A binder for the polyhydroxyalkanoic acid system protein of Ferrimonas faces a mixed surface: nonpolar side chains on helices and a loop lie beside charged and polar groups, which are costly to remove from water without a partner.

Target sequence: MASIYIERLHQLEPQQLQTMVRDVAENLEQEYQLRFKFDGDDIQFRRSGARGELRALSDKVIISMELSMLFRPLAGSIHRAIEQRLDQLLD

Starting nanobody: QLQLVESGGGLVQAGGSMRLSCAASGSFSQYFVGWHRQAPGKQRELVAAIWDGFTGYDDSVKGRFTISRDNTKNTVYLQMNSLKVEDTAVYYCARLDDADDDKLYWGQGTQVTVSS

All structures and binding outcomes here are computed, not measured. Numbering is sequential along each chain and follows no antibody scheme.

Initially, binder Phe32 in CDR1 covers target Leu70, Phe71 and Leu74. Binder Trp51 and Phe54 in CDR2 meet the helices, while CDR3 runs past target Ser48 and Gly49.

## Step 1: Positions 54 and 101

Carrying Phe54Met and Asp101Leu, the binder is predicted to bind worse than the starting design. Binder Phe54 rests against target Tyr32, Ser77, Ile78 and Ala81, and Asp101 against target Gly49. The variant has no reliable placement. Flexible methionine may replace the ring poorly, though either change could be responsible.

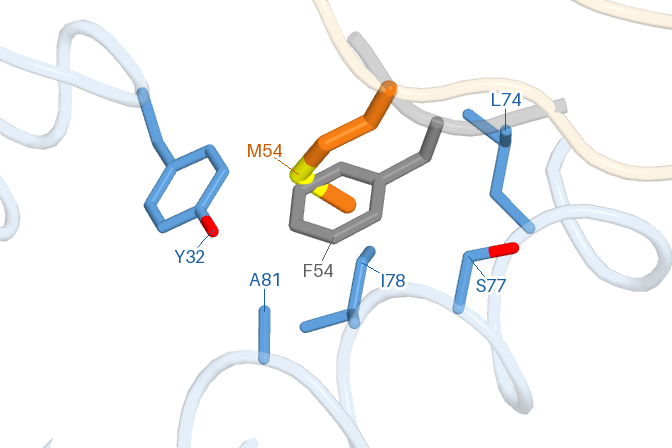
Phe54Met, with the old side chain gray and the new orange, near target Tyr32 and Ile78 in blue. The close-ups each come from a single predicted structure, whose polar contacts are dashed; a bond that most other predictions lack is treated as absent in the text.

## Step 2: Positions 51, 52, 53 and 99

In the prediction, Trp51Phe, Asp52Ser, Gly53Arg and Ala99Asp render the binder stickier toward the target. The smaller ring at 51 keeps target Arg47, Phe71 and Leu74, trading Ile78 for Tyr32. Binder Ser52 hydrogen-bonds to the backbone of target Glu31, and binder Arg53 forms a salt bridge with that glutamate. Asp99 in CDR3 only grazes the target. A more positive CDR2 plausibly suits this acidic spot. All four changes are kept.

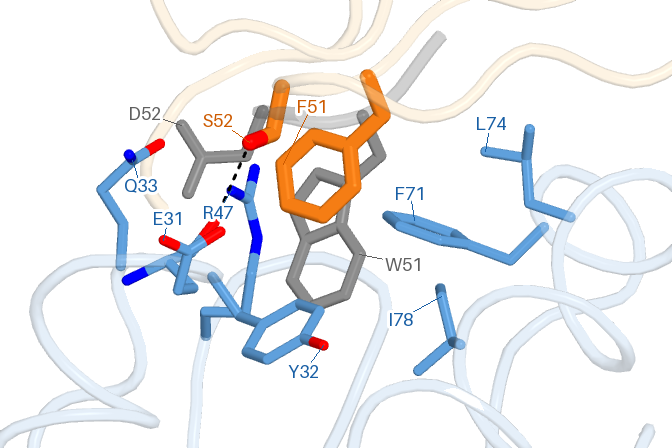
Trp51Phe and Asp52Ser beside target Glu31, Tyr32, Arg47 and Phe71.

## Step 3: Positions 49 and 101

The model suggests that Ala49Trp with Asp101Leu leaves affinity far lower than before. Binder Ala49 touches target Leu74, while Asp101 lies along target Ser48 and Gly49. No dependable complex emerges. Tryptophan may crowd the helix, or leucine may unsettle the polar CDR3.

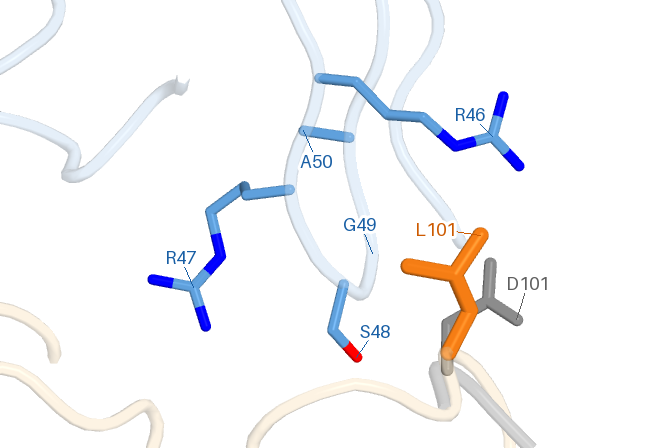
Asp101Leu, laid onto the earlier pose, near target Ser48 and Gly49.

## Step 4: Position 55

Per the model, Thr55Trp greatly impairs recognition of the target. This CDR2 threonine merely brushes target Pro73, Leu74 and Ser77, yet replacing it leaves the binding geometry uncertain. The position probably lacks room for an indole.

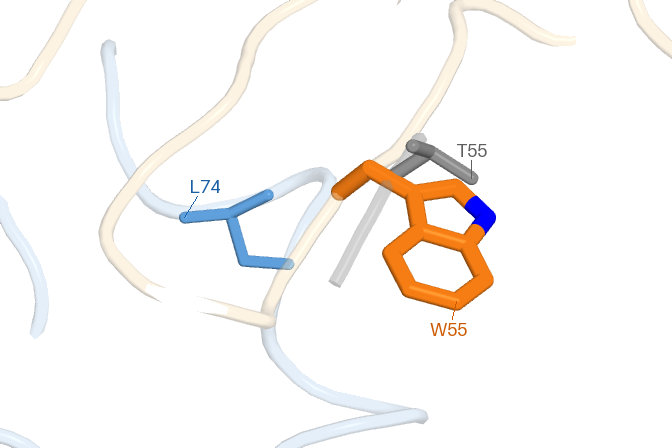
Thr55Trp beside target Leu74.

## Step 5: Positions 51, 55, 99 and 100

By the model's reckoning, the variant with Phe51Arg, Thr55Val, Asp99Tyr and Asp100Lys is much weaker than the best design so far. Its placement is unresolved. A charge replaces the ring against target Phe71 and Leu74, and CDR3 loses two acids near target arginines; either could be costly.

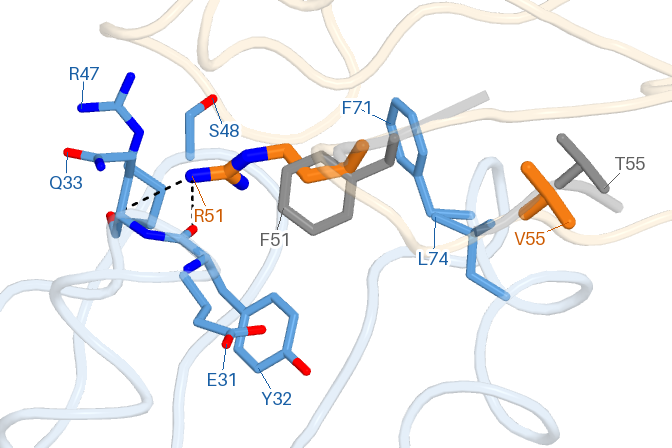
Phe51Arg and Thr55Val near target Tyr32, Arg47, Phe71 and Leu74.

## Step 6: Positions 55 and 96

With Thr55Gln and Leu96Lys, predicted affinity is sharply diminished. Leu96 in CDR3 sits against target Ser48 and Phe71. The new contacts cannot be assigned, but lysine here may have to shed water without a compensating acid.

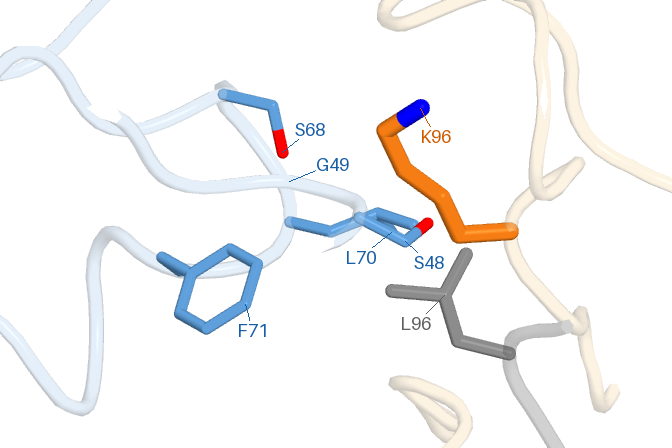
Leu96Lys near target Ser48, Leu70 and Phe71.

## Step 7: Positions 51 and 100

Carrying Phe51His and Asp100Asn, the binder is expected to bind far worse than the best design so far. It finds no convincing orientation. Polar histidine may cover target Phe71 and Leu74 poorly. Binder Asp100 bonds to target Ser48 through its backbone, which asparagine also offers, though the lost charge could matter.

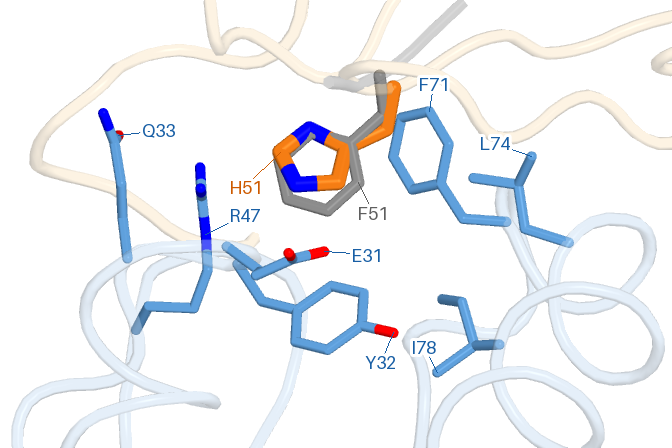
Phe51His among target Tyr32, Arg47, Phe71 and Leu74.

## Step 8: Positions 54 and 96

As modelled, Phe54Val and Leu96Phe render the binder much less sticky. Both positions stay nonpolar, yet no clear pose results. Shape may be the difficulty: valine could fall short of target Ile78 and Ala81, and phenylalanine could crowd target Phe71.

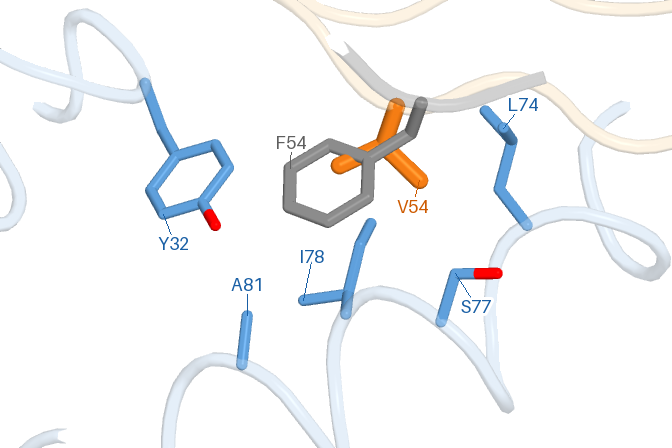
Phe54Val facing target Tyr32, Ile78 and Ala81.

## Step 9: Positions 30 and 54

The model suggests that Gln30Gly with Phe54Tyr leaves affinity far lower. Glycine gives up a hydrogen bond to target Gln33, while its backbone bonds to target Arg47. Tyrosine hydrogen-bonds to target Glu31 and Tyr32 but loses Ser77 and Ile78. These polar bonds apparently do not repay the lost contacts.

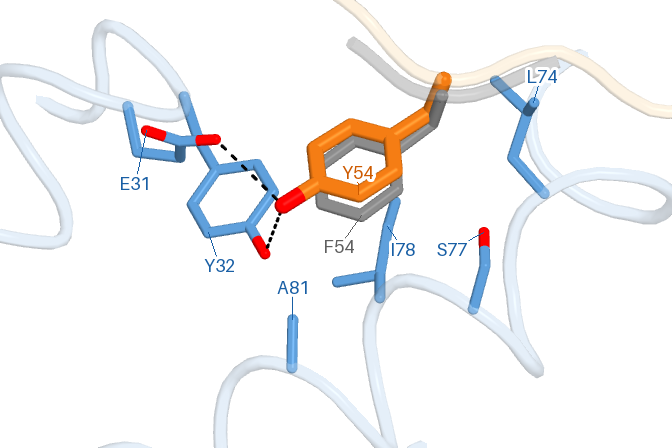
Phe54Tyr near target Glu31, Tyr32, Ile78 and Ala81.

## Step 10: Position 32

Per the model, Phe32Trp enhances recognition of the target. The indole keeps target Leu70 and Phe71, gives up Leu74, and donates a hydrogen bond to the Leu70 backbone, which a phenyl ring cannot do. Binder Leu96 also reaches target Leu70. Either new contact may help, and the change is kept.

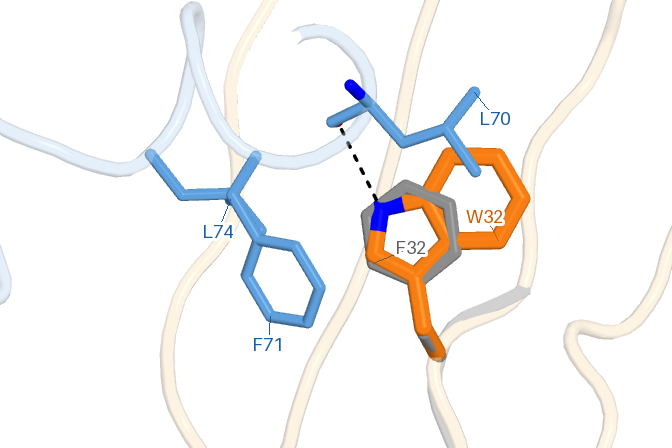
Phe32Trp against target Leu70, Phe71 and Leu74.

## Step 11: Positions 30, 51, 52 and 54

By the model's reckoning, Gln30Ser, Phe51Tyr, Ser52Asp and Phe54Ile make a far weaker binder. The variant cannot be placed with confidence. Altering both CDR2 rings may spoil their fit around target Tyr32 and Ile78, while an acid returns beside target Glu31.

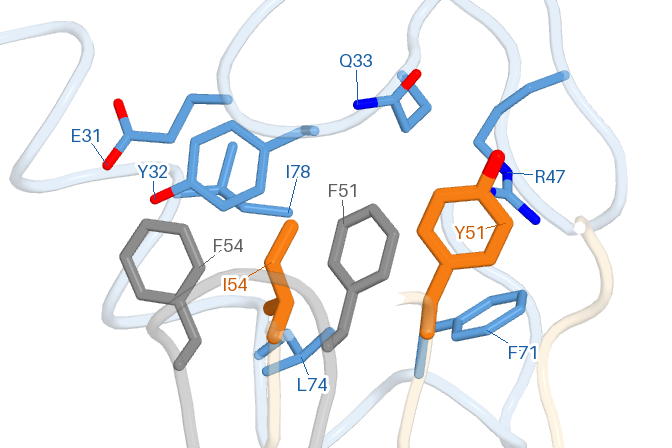
Phe51Tyr and Phe54Ile near target Tyr32, Phe71 and Ile78.

## Step 12: Positions 28 and 32

With Phe28Val and Trp32Tyr, computed affinity improves over the best design so far. The tyrosine preserves the hydrogen bond to the backbone of target Leu70 and regains target Leu74. Binder Asp102 adds a bond to target Ser68. Position 28 makes no steady contact in either form, but could influence CDR1 shape. Both changes carry forward.

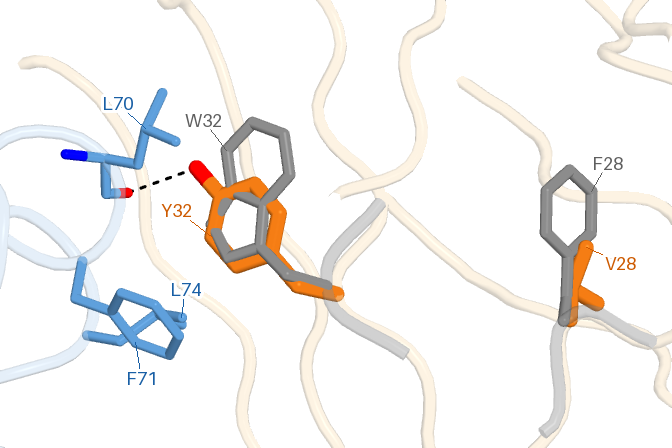
Trp32Tyr and Phe28Val with target Leu70, Phe71 and Leu74.

## Step 13: Positions 30, 32, 52 and 54

Carrying Gln30Arg, Tyr32Ser, Ser52Pro and Phe54Ser, the binder is predicted to bind far worse. The pose shifts: binder Ser32 leaves the nonpolar patch for target Gln33, to which binder Arg30 makes no hydrogen bond. Proline settles against target Glu31 through Gln33, while binder Ser54 scarcely reaches the target. Lost nonpolar coverage is a likely cause.

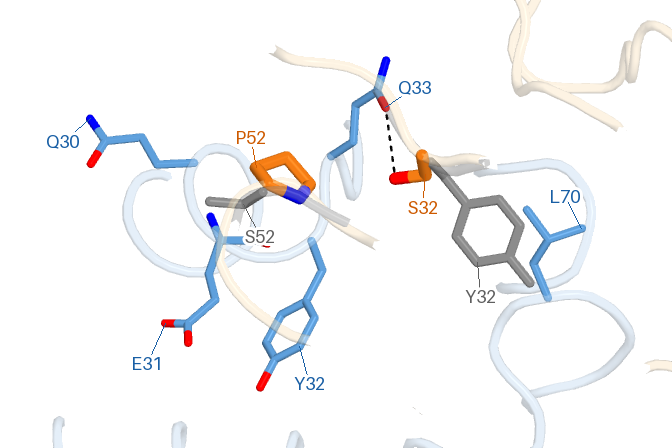
Tyr32Ser and Ser52Pro near target Glu31, Gln33 and Leu70, with the old binder laid onto the new pose.

## Step 14: Positions 32 and 55

In the calculation, Tyr32Ala and Thr55Pro render the binder stickier. Alanine still touches target Leu70 and Phe71, although the hydrogen bond and the Leu74 contact disappear. Proline, like threonine, only skims the helix. Binder Ala49 moves from target Leu74 to Leu70, Phe51 exchanges target Arg47 for Gln33, and binder Ser52 loses its hydrogen bond. The local contacts do not explain the gain, which may reflect this wider resettling. Both changes are kept.

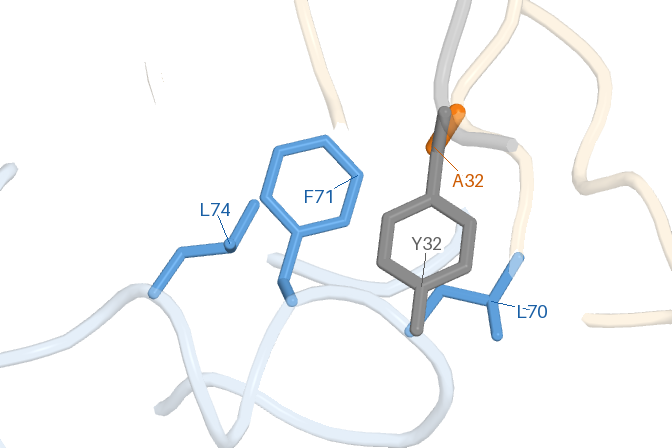
Tyr32Ala beside target Leu70, Phe71 and Leu74.

## Step 15: Positions 32 and 102

The model suggests that Ala32Ile with Asp102Ser leaves affinity much lower. Isoleucine touches the same target residues as alanine. Binder Asp102 hydrogen-bonds to target Ser48 and Gly49 and rests on Met69, whereas serine holds no lasting contact. That loss may be responsible, though added bulk at 32 could contribute.

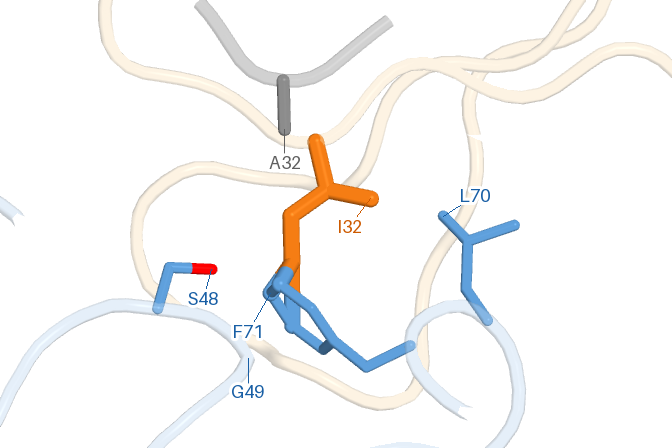
Ala32Ile near target Ser48, Gly49, Leu70 and Phe71.

## Step 16: Positions 52 and 104

Per the model, Ser52Asn and Leu104Trp severely impair recognition. Asparagine gains a bond to the backbone of target Glu31, and the CDR3 tryptophan, like leucine, meets target Leu70. However, binder Ala49 loses target Leu70 and binder Phe54 loses target Ile78, suggesting that larger side chains disturb the fit elsewhere.

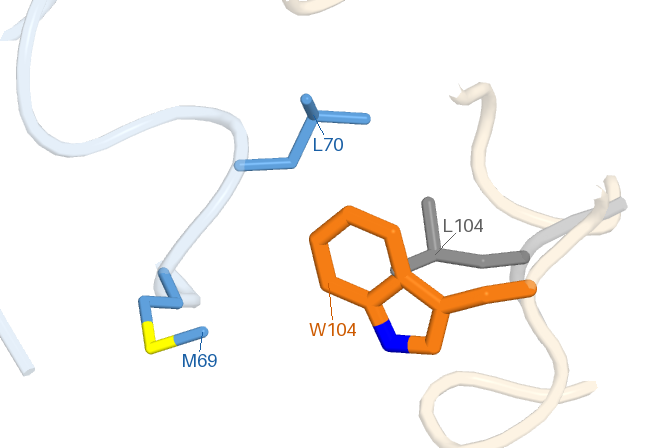
Leu104Trp beside target Met69 and Leu70.

## What the predictions favor

The best design overall comes from step 14 and is predicted to bind far better than the start. It carries Phe28Val, Phe32Ala, Trp51Phe, Asp52Ser, Gly53Arg, Thr55Pro and Ala99Asp.

Final sequence: QLQLVESGGGLVQAGGSMRLSCAASGSVSQYAVGWHRQAPGKQRELVAAIFSRFPGYDDSVKGRFTISRDNTKNTVYLQMNSLKVEDTAVYYCARLDDDDDDKLYWGQGTQVTVSS

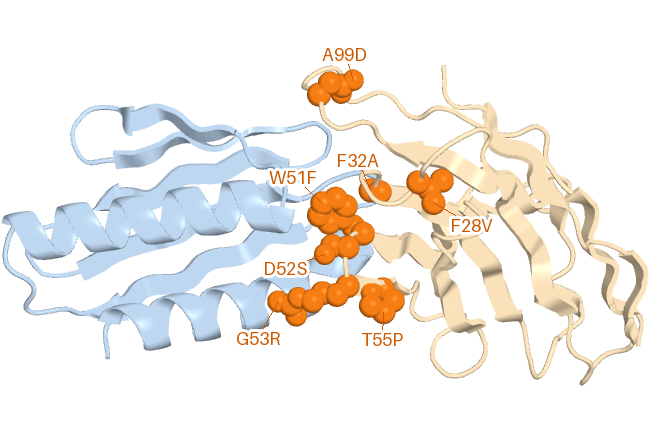
The final complex, with the target pale blue, the binder pale orange and side chains that differ from the start as orange spheres.

The predictions favor a closely fitted nonpolar core. Phenylalanines at binder positions 51 and 54 together cover target Tyr32, Phe71, Ile78 and Ala81. Binder leucines 46, 96 and 104 and alanines 32 and 49 surround target Leu70. Position 32 also accepts a hydrogen-bonding ring, and alanine there is tested only alongside Pro55.

Beside this core, they favor an acidic CDR3. Binder Asp98 and Asp100 pair with target Arg35, the latter also with Arg46, while the neighboring aspartates hydrogen-bond along target Arg47 to Gly49, largely through backbone.

Tryptophan at binder position 55 is the clearest thing to avoid. On the less certain evidence of combined changes, the predictions also disfavor bulk at 49 or 104, positive charge at 51 or 96, replacing either CDR2 phenylalanine, and removing CDR3 aspartates.